Client: The target is a toxin-antitoxin system HicB family antitoxin from Eubacteriales.

Target sequence: MKNSDLLHYKGYTARPEYSVEDRVFYGTILGIDDMVDFQSESAKDLEEQFHKAVDDYLKFCAEIGKEPQKKYSGLFNVRIPPELHRELSLLAQAEGISLNKAVEQAIRTMVQS

Starting nanobody, numbered sequentially: EVQLVESGGGLVEAGGSLRLSCVASGLTFSDYYMAWFRQVPGQEREFVSHITDDGGVKYYADSVKGRFTISRDNAKNAMYLQMNELKPDDTAVYYCAAILATGKDGVVPGKIDFWGQGTQVTVSS

Consultant: Every structure and binding effect here comes from a prediction model, not from measurement.

Client: What does p.Tyr59Ile do in the binder's CDR2?

Consultant: Predicted affinity decreases. Tyr59 hydrogen-bonds to target Asp34 and rests against Val36, Tyr57 and Phe60. Isoleucine keeps that hydrophobic packing and touches target Asp56, but has no hydroxyl and loses Asp34. Binder Asp62 and Lys65 also lose contacts with the target's Asp33–Asp34 loop, which the tyrosine may help hold.

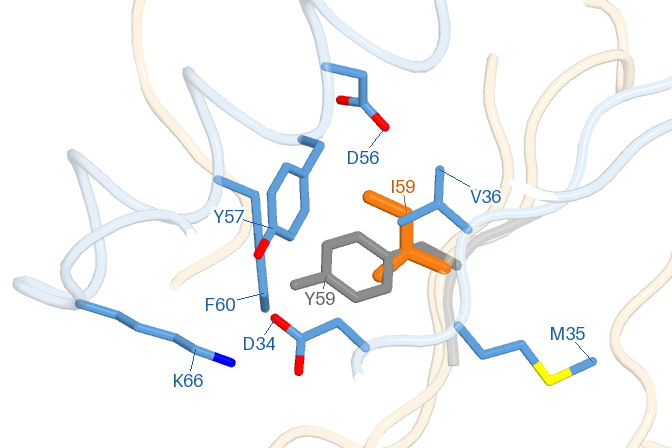
Position 59 in p.Tyr59Ile, with the old side chain gray, the new one orange, and target residues including Asp34, Val36 and Phe60 blue. In every panel, a dashed line is a polar contact in that particular model; the text counts only contacts that most of the models share.

Client: And p.Asp54Pro/p.Tyr59His, both in CDR2?

Consultant: The modelled interface deteriorates sharply, leaving no reliable pose. In the incumbent, still the starting design, Asp54 hydrogen-bonds to target Gln49 and pairs with Lys52. Proline can do neither, and histidine is shorter than tyrosine, but either change could be responsible.

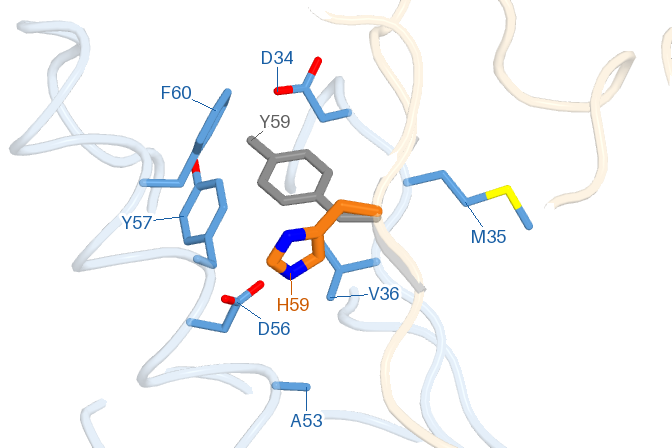
The p.Tyr59His change, laid onto the earlier pose, near target Asp34, Val36 and Phe60.

Client: How about p.Tyr33Pro/p.Asp53Asn?

Consultant: Predicted affinity decreases steeply, and the binder has no dependable placement. Tyr33 in CDR1 leans on target Lys52, while Asp53 in CDR2 forms a salt bridge with it. The variant removes both ring and charge, and proline may distort the backbone, so the cause is ambiguous.

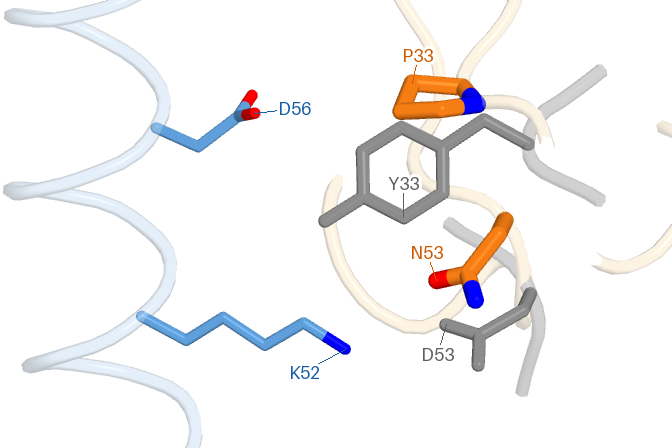
Both sites of p.Tyr33Pro/p.Asp53Asn, with target Lys52 and Asp56.

Client: What happens with p.Lys58Tyr/p.Val107Leu?

Consultant: The pair is predicted to diminish binding greatly, with no trustworthy pose. Lys58 in CDR2 pairs its backbone with target Asp37, and Val107 in CDR3 only grazes target Phe60. Losing a positive charge beside an aspartate might matter, though the changes cannot be separated.

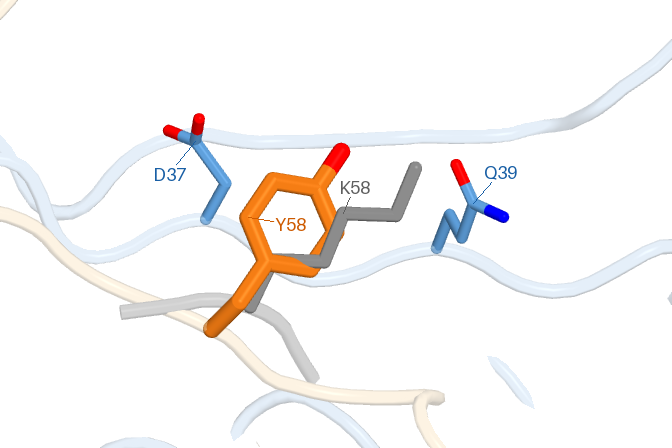
The p.Lys58Tyr change beside target Asp37 and Gln39.

Client: Next is p.Tyr59Arg/p.Asp105Arg.

Consultant: The modelled interface deteriorates severely, and the docking is uncertain. Asp105 in CDR3 sits near the like-charged target Glu63, so arginine looks complementary there. However, the other arginine replaces a ring on a largely hydrophobic patch, which may suit it poorly.

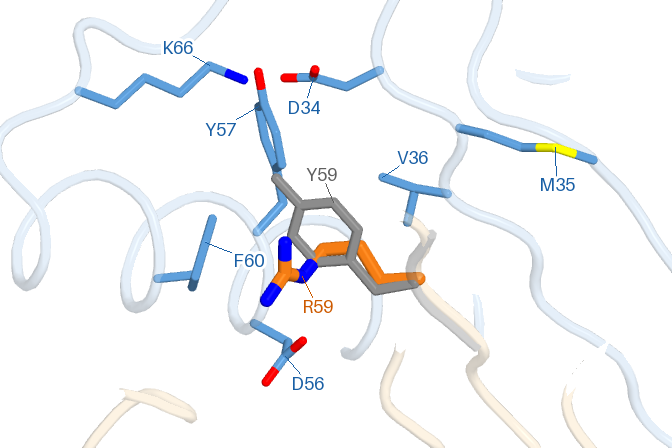
The p.Tyr59Arg change among target Asp34, Val36, Tyr57 and Phe60.

Client: What about p.Asp105Tyr alone?

Consultant: Predicted affinity decreases markedly, again without a reliable pose. Removing the charge near target Glu63 should ease repulsion, so the contacts don't explain this. Perhaps CDR3 tolerates a large side chain here poorly, which could also apply to the arginine.

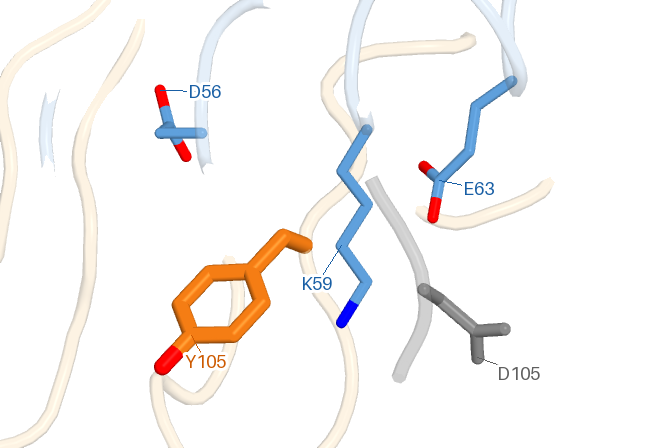
The p.Asp105Tyr change with target Asp56, Lys59 and Glu63.

Client: How does p.Gly56Leu/p.Gly103Asp fare?

Consultant: It is predicted to boost binding and becomes the incumbent. In CDR2, Leu56 keeps glycine's backbone hydrogen bond with target Gln39 and adds packing against Gln39 and Gln49. In CDR3, Gly103 brushes target Lys59, whereas Asp103 has no stable partner. Binder Asp54 loses its bond to Gln49, and Asp105 no longer sits close to Glu63. Added packing or reduced repulsion could help, but neither change is isolated.

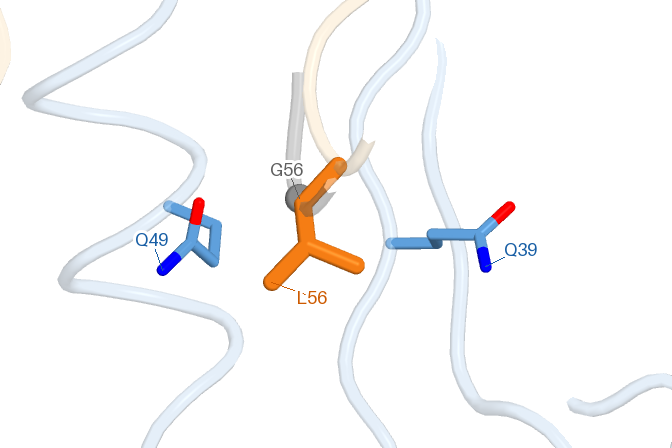
The p.Gly56Leu change next to target Gln39 and Gln49.

Client: From there, what does p.Asp54Tyr/p.Val108Ser do?

Consultant: The modelled interface deteriorates badly, with no credible pose. Tyrosine cannot make Asp54's salt bridge to target Lys52, and serine replaces a CDR3 valine that just reaches target Lys59. Such light contact says little about the valine's role within its own loop, so both remain suspects.

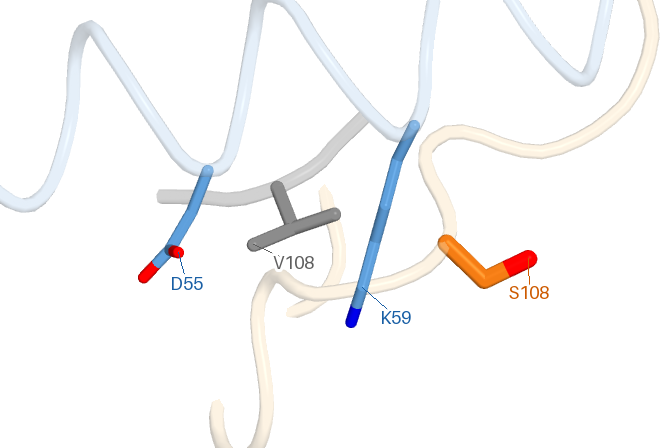
The p.Val108Ser change, laid onto the earlier pose, near target Asp55 and Lys59.

Client: And p.Tyr33Trp?

Consultant: Predicted affinity decreases. The incumbent's Tyr33 only skims target Lys52 and Asp56. Tryptophan presses against Asp56, and binder Ala35 gains contact with target Phe60. A bulky ring may be an awkward neighbor for a carboxylate, but the contacts give no clear explanation.

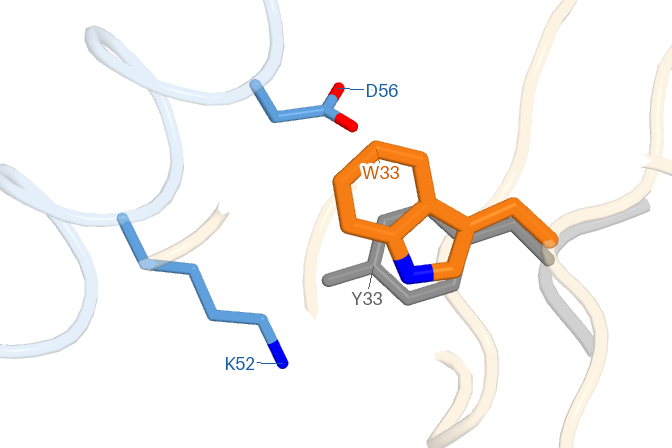
The p.Tyr33Trp change facing target Lys52 and Asp56.

Client: What about p.Val57Ile in CDR2?

Consultant: The modelled interface improves, and this variant is carried forward. Like valine, isoleucine nestles against target Phe38, Lys52 and Ala53, where a strand meets a helix. Its extra carbon probably fills that space better. The gain comes although binder Thr52 loses its packing on target Lys52 and Asp54 loses its salt bridge.

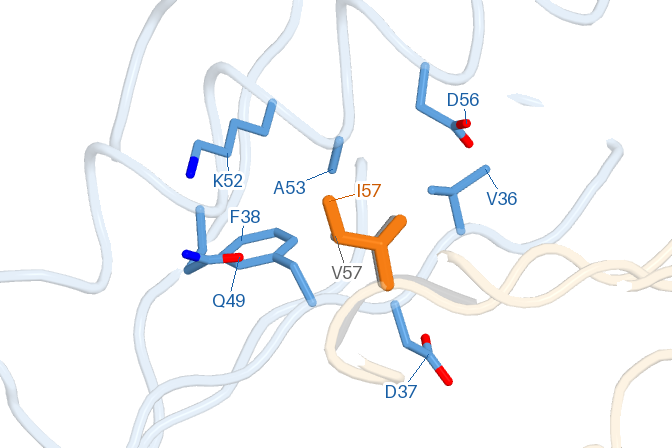
The p.Val57Ile change among target Phe38, Lys52 and Ala53.

Client: Does p.Val107Asp make a difference?

Consultant: Predicted affinity is essentially unchanged, so the incumbent stays. Val107 now grazes target Lys59, and aspartate forms no lasting contact despite the opposite charge. Binder framework Phe37 picks up target Phe60 and Ile64, without net benefit.

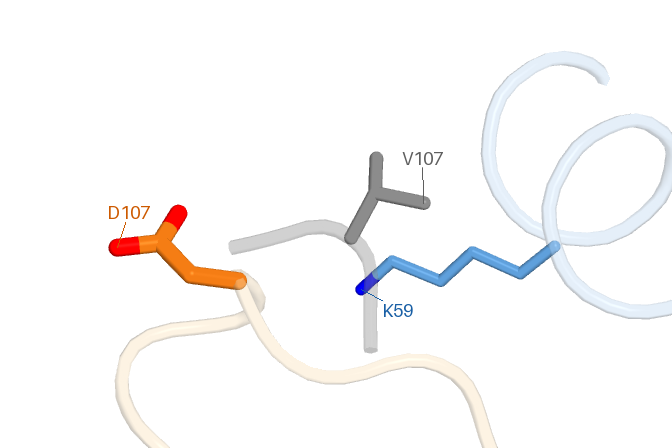
The p.Val107Asp change near target Lys59, with the old binder laid onto the new pose.

Client: Then p.Tyr59Ser/p.Val108Leu?

Consultant: This variant is predicted to diminish binding substantially. Serine retains target Val36 but gives up Asp34, Tyr57 and Phe60, and Leu108 loses valine's faint touch on target Lys59 and Glu63. Binder Asp54 regains its salt bridge, but Leu56 leaves target Gln49 and binder Asp62 approaches the like-charged Asp33. The missing ring is a plausible cause, though not isolated.

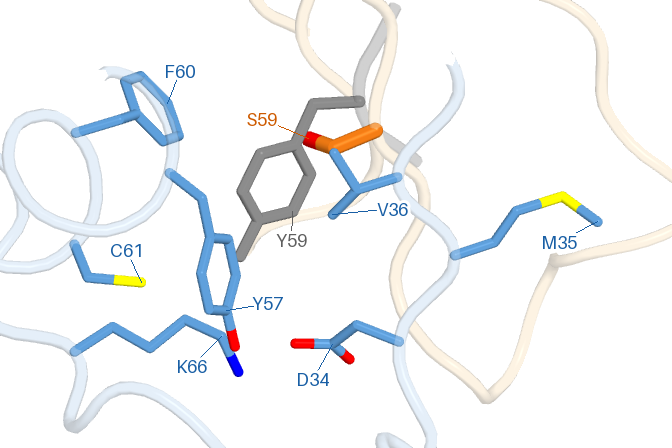
The p.Tyr59Ser change with target Asp34, Val36, Tyr57 and Phe60.

Client: What does p.Tyr59Ile do on the present incumbent?

Consultant: Again, predicted affinity decreases. Isoleucine touches target Val36 and Tyr57 but loses Phe60 and the Asp34 hydrogen bond. A similar result in both backgrounds suggests that this site needs tyrosine's reach and polar tip as well as hydrophobicity.

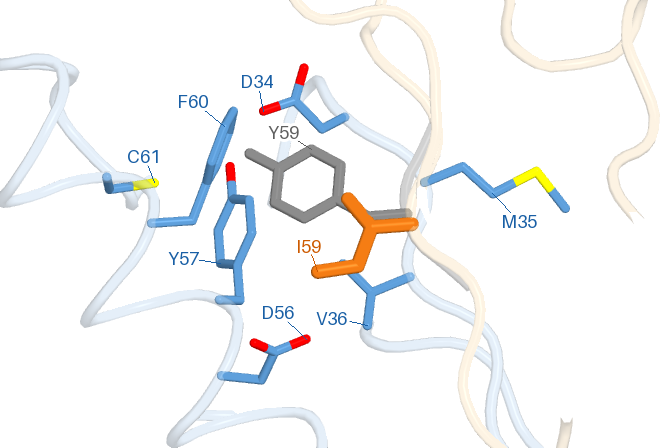
The p.Tyr59Ile change amid target Asp34, Val36, Tyr57 and Phe60.

Client: And p.His50Leu in CDR2?

Consultant: The modelled interface deteriorates greatly. His50 hydrogen-bonds to target Asp56 and lies against Phe60, and leucine keeps only the packing. Binder Tyr59 also leaves target Asp34 for the backbone of Ala53, while binder Phe37 gains Phe60 and Ile64. Histidine's polar bond probably helps position the surrounding contacts.

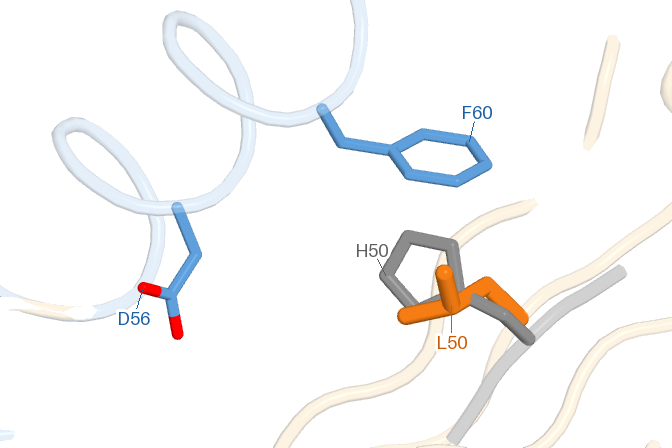
The p.His50Leu change beside target Asp56 and Phe60.

Client: How about p.His50Asn/p.Lys58His?

Consultant: Predicted affinity decreases strongly. Asn50, although polar, misses target Asp56 and hardly reaches Phe60. His58 preserves the backbone bond to target Asp37 but is mostly uncharged, and binder Asp62 comes near target Asp33. The result fits a need for histidine at 50, though both changes may contribute.

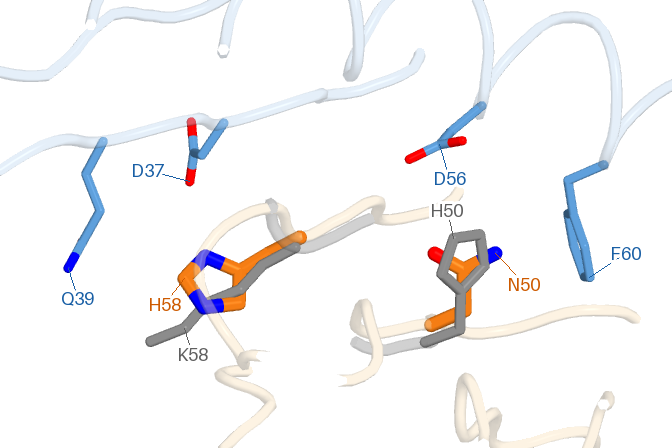
Both sites of p.His50Asn/p.Lys58His, with target Asp37, Gln39, Asp56 and Phe60.

Client: What comes of p.Leu56Asn/p.Thr102Glu?

Consultant: The modelled interface holds about level, and the incumbent is retained. Asn56 keeps the backbone bond and packing with target Gln39 but loses Gln49. Neither residue at CDR3 position 102 engages the target consistently. Unless the effects cancel, the Gln49 contact seems dispensable.

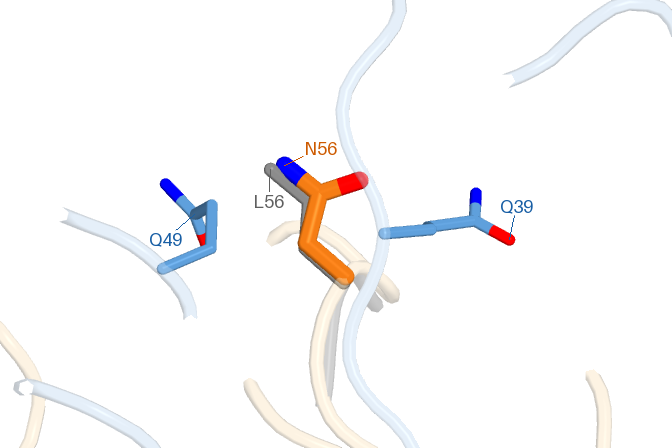
The p.Leu56Asn change near target Gln39 and Gln49.

Client: And p.Tyr33Asn/p.Lys58Arg?

Consultant: Together they are predicted to boost binding, giving a new incumbent. Arg58 keeps the backbone bond to target Asp37 and adds packing and a salt bridge with it. Asn33, like tyrosine, only brushes target Asp56. Binder Ala35, Phe37 and Thr52 gain contact with target Phe60, Ile64 and Asp56 respectively, while Leu56 loses Gln49. The salt bridge is an appealing explanation, but the smaller residue at 33 may also let the surfaces settle closer.

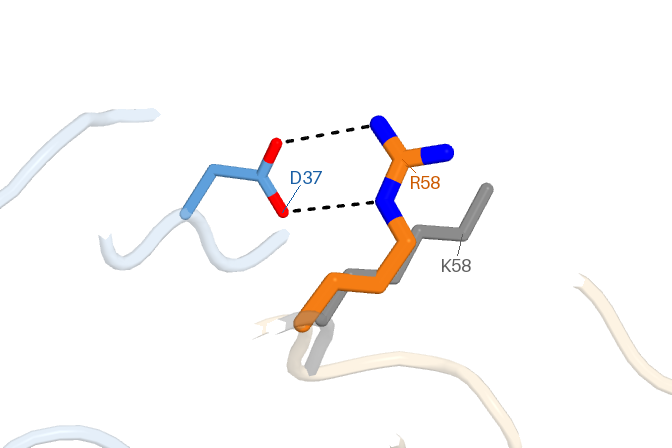
The p.Lys58Arg change alongside target Asp37.

Client: Which design is best overall?

Consultant: That last variant, which carries p.Tyr33Asn/p.Gly56Leu/p.Val57Ile/p.Lys58Arg/p.Gly103Asp. Its predicted affinity is far above the starting design's, and its interface is modelled with confidence.

Final sequence: EVQLVESGGGLVEAGGSLRLSCVASGLTFSDYNMAWFRQVPGQEREFVSHITDDGLIRYYADSVKGRFTISRDNAKNAMYLQMNELKPDDTAVYYCAAILATDKDGVVPGKIDFWGQGTQVTVSS

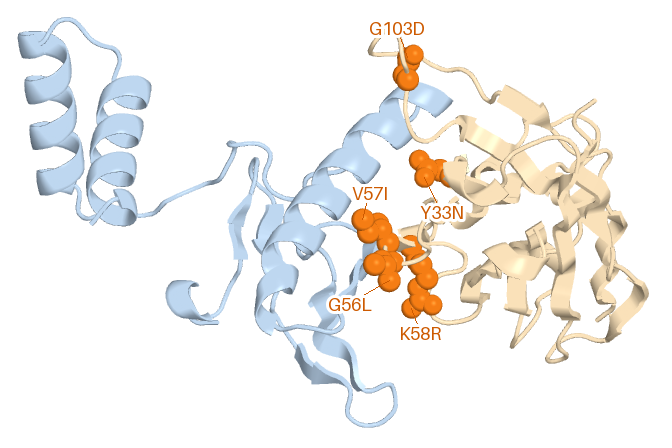
The whole final complex, with the target pale blue, the binder pale orange and the side chains that differ from the start as orange spheres.

Client: So what does this target want from a binder?

Consultant: The predictions favor an interface built around CDR2 and the adjoining framework. The backbones of binder residues 56, 58 and 60 pair with the target strand at Gln39, Asp37 and Met35, while binder Asp62 and Lys65 hold the Asp33–Asp34 loop.

The favored side chains are histidine at 50, bridging target Asp56 and Phe60, and tyrosine at 59, covering the hydrophobic patch while bonding to target Asp34. Isoleucine suits 57, and leucine or asparagine appears acceptable at 56. Arginine at 58, opposite target Asp37, is favored together with asparagine at 33. Binder Ala35, Phe37, Phe47 and Ile99 supply nonpolar cover for target Phe60 and Ile64.

The predictions argue against replacing His50 or Tyr59, and against tryptophan at 33 or tyrosine at 105. Changes at 53, 54 and 108 fare poorly too, though only in pairs, while adding acidic residues at 102 or 107 brings no evident gain.